# Shaping a minibinder against a Spirosoma DNA polymerase subunit beta

A phenylalanine projects from a helix of the target, DNA polymerase subunit beta from Spirosoma, offering a binder its aromatic ring. The sequence shown may be a single domain of the protein.

Target: MKTPTKPAINPAIEPIVREFKAALQDLYGDRLREVVLYGSYARGDYHDESDIDLMVVLNDERINTITEVFRLSDLTMNVILQYGKAISPLPVEARKYATSLMPVYQNARKEGFIL

Starting minibinder, 92 residues: EDEEKKLKKKIKKKAEKLAKAIEELEEEEEDDEDDDDFDEDFEDDLLFYFRLLFKEFEKIMAKGARSGDKKSFKKIFKIFLEFFKKYFKILQ

The predicted pose of the binder on its target:
């Protein structure tokens, strides 16, 4: 029988993702449903040049993803410049995140964990 | 001639090249394959390629920030963001 392996946030990035989530909460308020860490940092197969992948799940019925990426862009840039670490937020409404078959959403649902 | 100016030019050229490749891919794939029912998947494909390009840019920004020239990379980010806004305005 295999012992389950719990995913763990790399301690080196944990302050970064917590700060980014706090800034997202300030920006979005009640629109922010959850922030999901996914990708190599969620799987544990990251390396020094890996980006930090975050799903930004919003309570809106619909969003324009491009508009939200641009709304996030100054926040994203400030965190990248402060820590020298690539961080890639992907905004999505909760219904699309829960149901879409697009690989990025499927993978985040499988491997990600909520911050 | 400034090293930062050369790097900024190279990054801009790469971003334009990738955006053009995405446009060519859209034109070939969209025109011939499906009729009306493909629009939602096509929009997801466009967003997928947009995300990939934006992720590459964010990695470049991180490398630049570690080199210590944050002002230059802030300017490069703004140019790239303006390019993205124009590209997606044309598609709408």
């Amino acid at each position: 029988m295999k012992t389950p392996t719990k995913p763990a946030i790399n301690p080196a990035i944990e302050p970064i993702v917590r700060e980014f989530k706090a800034a997202l909460q300030d920006l979005y308020g009640d629109r922010l449903r959850e922030v999901v860490l996914y990708g190599s940092y969620a799987r544990g197969d990251y390396h020094d040049e890996s980006d930090i992948d975050l799903m930004v799940v919003l309570n809106d019925e619909r969003i324009n993803t491009i508009t939200e990426v641009f709304r996030l862009s100054d926040l994203t840039m400030n965190v990248i410049l402060q820590y020298g670490k690539a961080i890639s937020p992907l905004p999505v409404e909760a219904r699309k995140y829960a149901t879409s078959l697009m690989p990025v959403y499927q993978n985040a649902r499988k491997e990600g964990f909520i911050l | 001639e400034d090293e930062e100016k050369k790097l900024k030019k190279k990054i801009k050229k790469k971003a334009e090249k990738l955006a053009k490749a995405i446009e060519e891919l859209e034109e070939e794939e969209e025109d011939d394959e499906d009729d009306d029912d493909f629009d939602e998947d096509f929009e997801d494909d466009l967003l997928f390629y947009f995300r990939l390009l934006f992720k590459e840019f964010e990695k470049i920004m991180a490398k630049g920030a570690r080199s210590g020239d944050k002002k230059s990379f802030k300017k490069i980010f703004k140019i790239f963001l303006e390019f993205f806004k124009k590209y997606f305005k044309i598609l709408q």

Nothing here was measured; all structures and binding effects are computational predictions. Each round was compared with the reference, the best design up to that point.

## Round 1: R66Q and K74L

Together, R66Q and K74L were predicted to impair binding. In binder helix 2, Arg66 had formed a salt bridge with target Glu49 and a hydrogen bond to the Gly84 backbone. In helix 3, Lys74 had rested against target Met77 and Leu81. The variant could not be placed reliably, and neither substitution was kept.

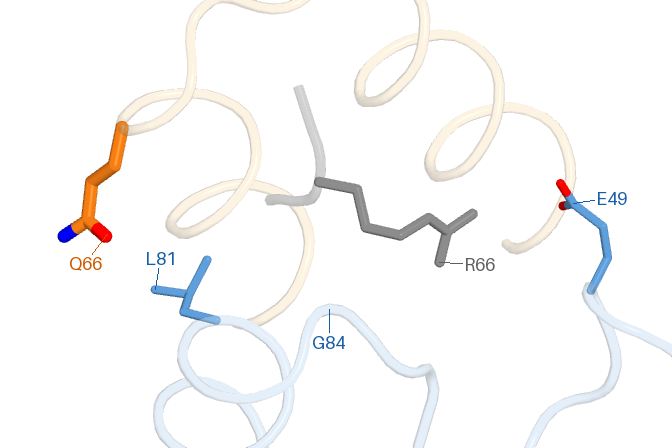
R66Q overlaid on the earlier pose, with the old side chain gray, the new one orange and target Glu49, Leu81 and Gly84 blue. Throughout, dashed lines are the polar contacts of just the one model drawn; only those that persist from model to model count as bonds in the text.

## Round 2: D41P and L52D

With D41P and L52D, predicted binding was stronger. Neither loop position 41 nor helix 2 position 52 steadily touched the target before or after, and binder Phe77 lost contact with target Ser73. The contacts did not explain the gain. Both substitutions were kept.

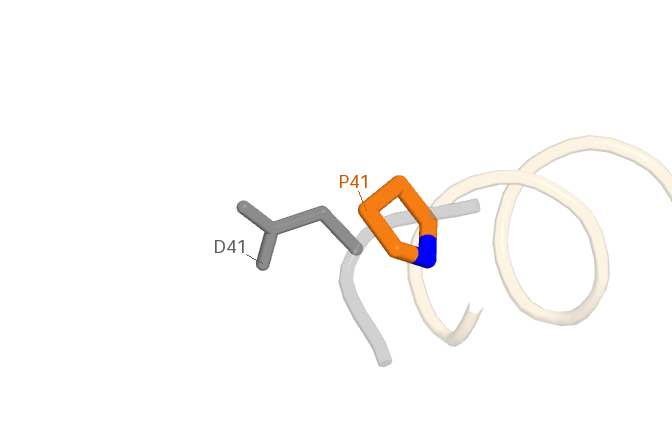
D41P, with no target residue near enough to draw.

## Round 3: R51I and F84M

R51I and F84M were predicted to improve binding, and both were retained. In helix 2, Ile51 gave up arginine's hydrogen bond to target Tyr38 and salt bridge with Asp53 but stayed against Leu90, a plausible partner for a nonpolar side chain. In helix 3, Met84 preserved the contact with target Phe70, while binder Phe50 gained one with target Ile66. Neither substitution could be credited alone.

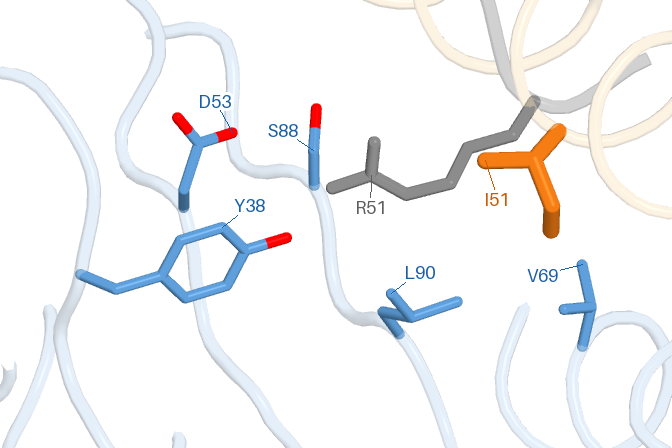
R51I among target Tyr38, Asp53, Val69, Ser88 and Leu90.

## Round 4: F77L

F77L made predicted binding much weaker and was discarded. The ring in binder helix 3 had lain against target Met77, and the leucine variant had no dependable placement. Leucine may have been too small to fill the same space.

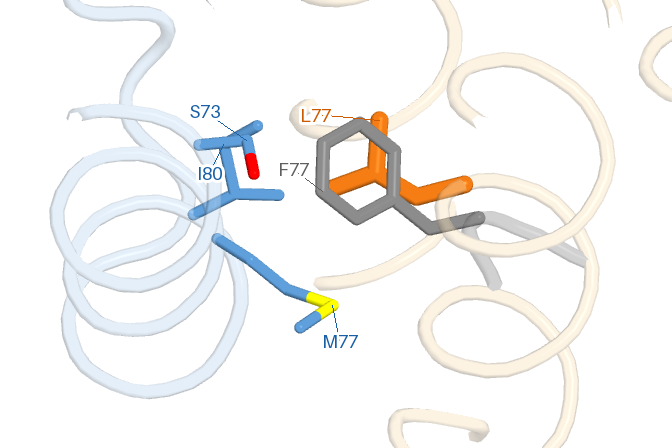
F77L beside target Ser73, Met77 and Ile80.

## Round 5: R66D

R66D was predicted to impair binding severely. The modelled arrangement was uncertain, but aspartate would put negative charge near target Glu49 and could not donate arginine's hydrogen bond to Gly84. Losing those interactions could also account for round 1. Binder Arg66 stayed.

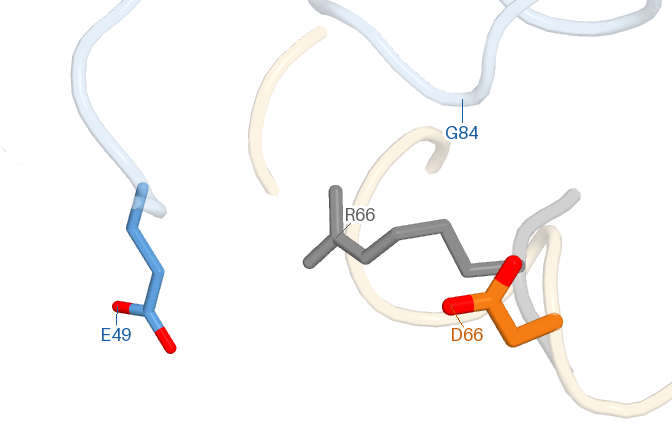
R66D with target Glu49 and Gly84.

## Round 6: D39N

D39N left predicted binding essentially unchanged and was not adopted. Charged or neutral, this binder loop residue made no lasting contact with the target.

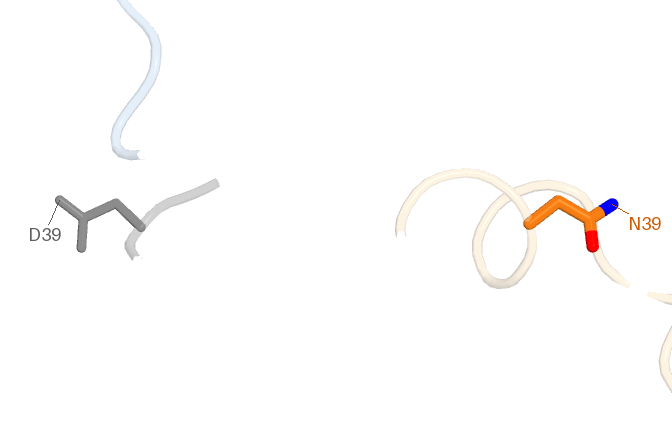
D39N, with the old binder overlaid on the new pose and no target residue within drawing range.

## Round 7: F50E and F54V

Predicted binding was far weaker with F50E and F54V, and both were dropped. In helix 2, Phe50 had touched target Ile66 and Phe70, and binder Phe54 had touched Val69 and Phe70. No trustworthy complex emerged, perhaps because a charge and a smaller side chain suited this hydrophobic patch poorly.

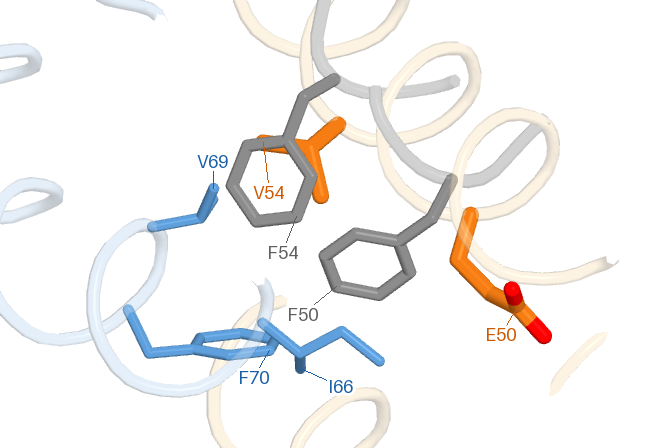
F50E and F54V near target Ile66, Val69 and Phe70.

## Round 8: F77M

F77M was predicted to impair binding, so phenylalanine remained. The binder's new methionine still met the target's Met77. Together with round 4, this suggested that the ring's shape or bulk mattered beyond simple hydrophobicity.

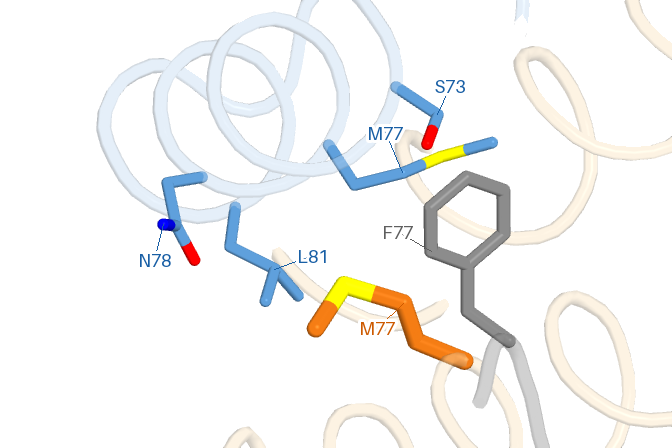
F77M alongside target Ser73, Met77, Asn78 and Leu81.

## Round 9: F38G and A62V

Combining F38G and A62V weakened predicted binding, and neither was kept. Binder loop position 38 had no steady contact either way. In helix 2, Val62 added target Ile80 and Gly84 to alanine's contacts with Lys85 and Ala86. However, binder Glu58 lost its hydrogen bond to target Ser88, and binder Lys59 left target Asp51. The extra bulk may have shifted the helix.

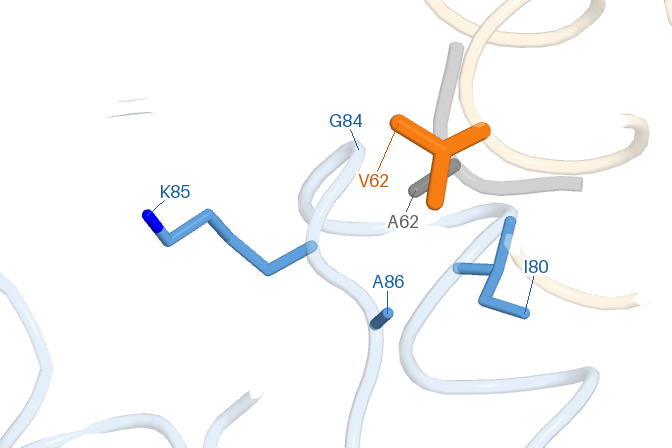
A62V with target Ile80, Gly84, Lys85 and Ala86.

## Round 10: M61L

M61L strengthened predicted binding and entered the reference. Methionine in helix 2 had only grazed target Ile80 and Leu81, whereas leucine settled against both and against Met77. Its branched shape probably fitted this nonpolar helix face more snugly.

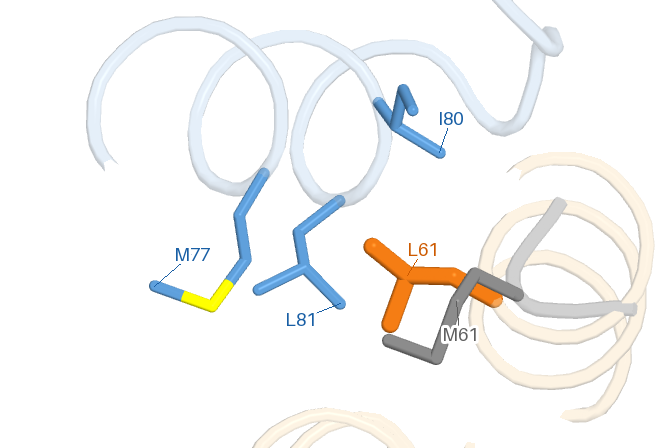
M61L facing target Met77, Ile80 and Leu81.

## Round 11: F48L and K59R

F48L with K59R made no appreciable difference to predicted binding, so the reference stood. In helix 2, Leu48 retained target Met102 but lost Leu90 and Val104. Binder Arg59 added a salt bridge to target Asp51, which lysine had merely touched. The effects may have cancelled.

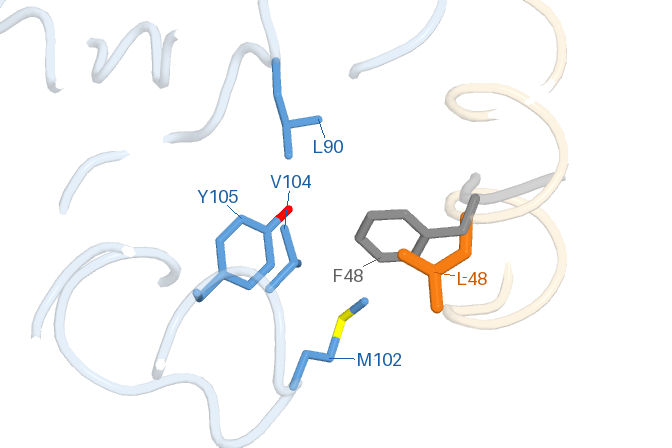
F48L near target Leu90, Met102, Val104 and Tyr105.

## Round 12: F88L

F88L was predicted to improve binding and was carried forward. In helix 3, leucine touched target Ile66 and Phe70 as phenylalanine had. Binder Phe50 lost target Ile66, while binder Phe38 gained it, along with backbone hydrogen bonds to target Asn64 and Thr67. The smaller side chain may have made room for the Phe38 loop.

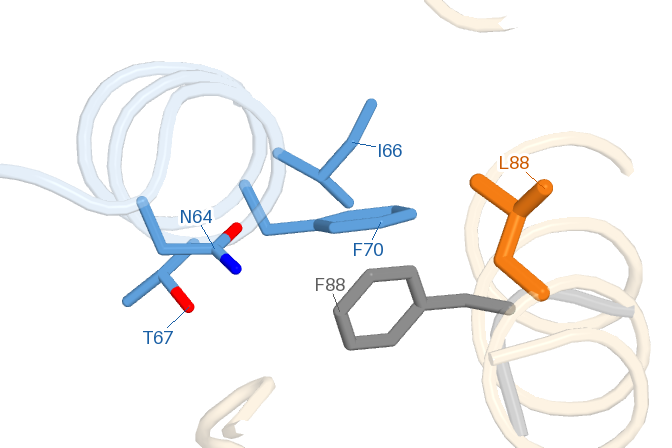
F88L beside target Asn64, Ile66, Thr67 and Phe70.

## Round 13: F50L

After F50L, predicted binding was much weaker. Binder Phe50 had no steady target contact by now; leucine reached target Ile66, but binder Phe38 lost that contact and its backbone hydrogen bonds. Phe50, which was retained, may have supported the loop indirectly.

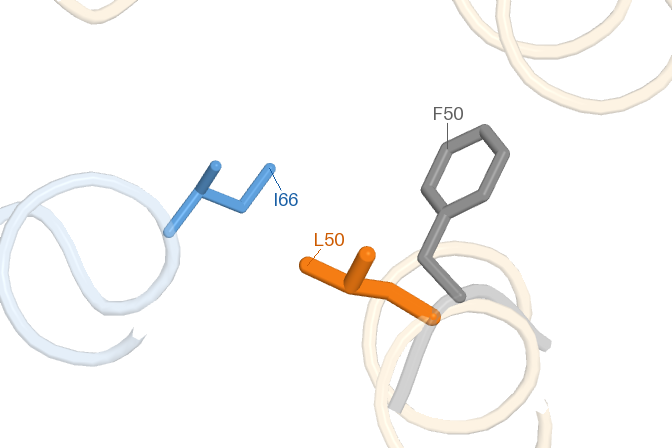
F50L next to target Ile66.

## Round 14: A62V

A62V alone was predicted to impair binding greatly and was rejected. Valine kept alanine's contacts with target Lys85 and Ala86. Binder Phe50 gained target Ile66, Val69 and Phe70, but binder Phe38 lost its hold on Asn64, Ile66 and Thr67. As in round 9, added bulk may have changed how the binder sat.

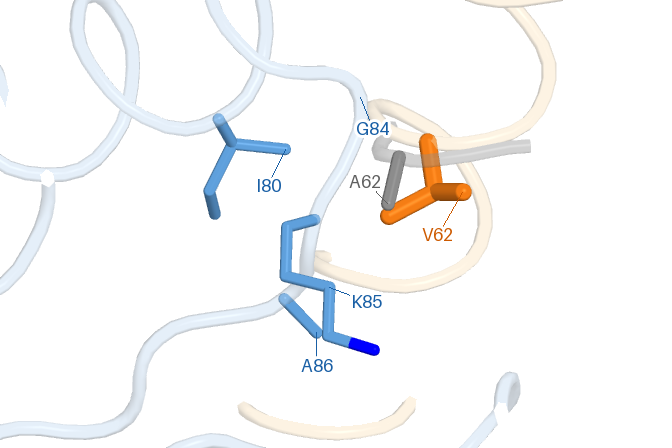
A62V amid target Ile80, Gly84, Lys85 and Ala86.

## Round 15: F50L and K85R

Pairing F50L with K85R gave far weaker predicted binding, and neither was adopted. Binder Leu50 again reached target Ile66, and Arg85 in helix 3 touched target Phe70 as lysine had. The binder loop lost backbone hydrogen bonds to target Thr67 and Asn64, and its Phe38 left target Phe70. Given round 13, F50L could have sufficed.

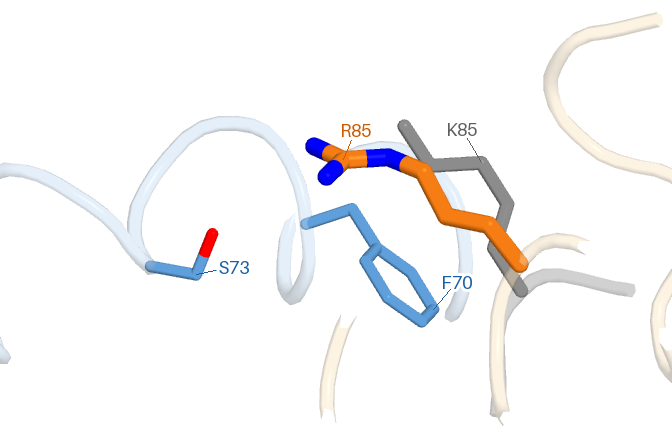
K85R with target Phe70 and Ser73.

## Round 16: F73L

F73L was predicted to impair binding sharply and was set aside. Leucine in helix 3 touched target Leu81, whereas phenylalanine had no steady target partner. The contacts did not explain the loss, though the ring may have supported the binder's own fold.

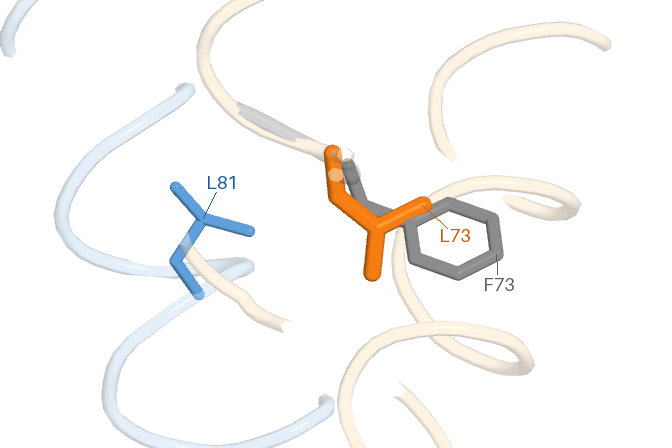
F73L near target Leu81.

## Round 17: E58K and K85R

Predicted binding became much weaker with E58K and K85R, so both were discarded. In helix 2, Lys58 touched target Thr76 as well as Ile80 but lacked glutamate's hydrogen bond to Ser88. Binder Arg85 stayed against target Phe70, while binder Phe38 lost target Asn64, Ile66 and Thr67.

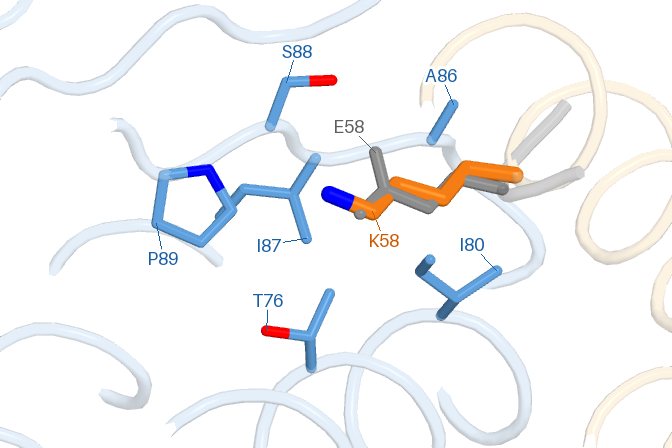
E58K among target Thr76, Ile80, Ala86, Ile87, Ser88 and Pro89.

## Round 18: E58K and A65V

E58K and A65V were predicted to impair binding heavily, leaving the reference unchanged. Binder Lys58 hydrogen-bonded to target Ser88 and the Ile87 backbone, and Val65 in helix 2 added target Ile80 to Leu81. Yet the same Phe38 contacts vanished. Charge reversal was a plausible cause in both rounds, although E58K was never tried alone.

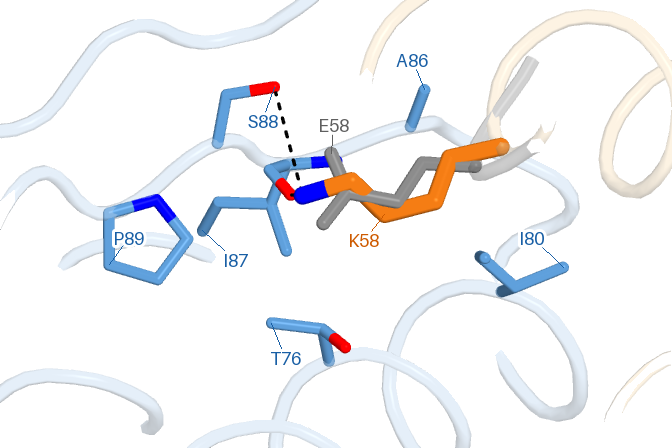
E58K beside target residues including Ile80, Ile87 and Ser88.

## The final design and what the target wants

The best design came from round 12 and carried D41P, L52D, R51I, F84M, M61L and F88L. Its predicted binding was far stronger than the starting design's, with a confidently modelled interface.

Final design: EDEEKKLKKKIKKKAEKLAKAIEELEEEEEDDEDDDDFDEPFEDDLLFYFIDLFKEFEKILAKGARSGDKKSFKKIFKIFLEFMKKYLKILQ

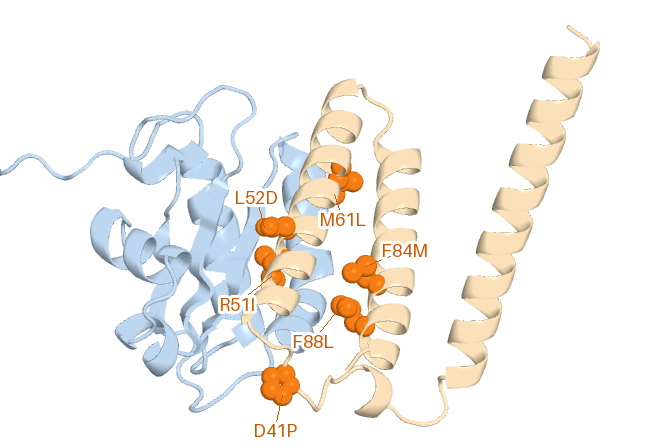
The final complex, with the target pale blue, the binder pale orange and side chains that differ from the start as orange spheres.

The predictions favored nonpolar side chains of particular shapes along the target helix. Binder Phe54, Met84 and Leu88 gathered around target Phe70, while binder Leu61 and an aromatic Phe77 met target Met77. Nearby, binder Phe48 and Ile51 covered target Leu90.

They also favored keeping polar anchors: binder Arg66 opposite target Glu49 and Gly84, probably binder Glu58 at target Ser88, and the Phe38 loop's backbone against target Asn64 and Thr67.

On the binder, the predictions argued against replacing the rings at 50, 73 and 77, enlarging Ala62 to valine, or reversing the charge at 66 and probably 58. A new local contact was not favored when it came with the loss of the loop's hold.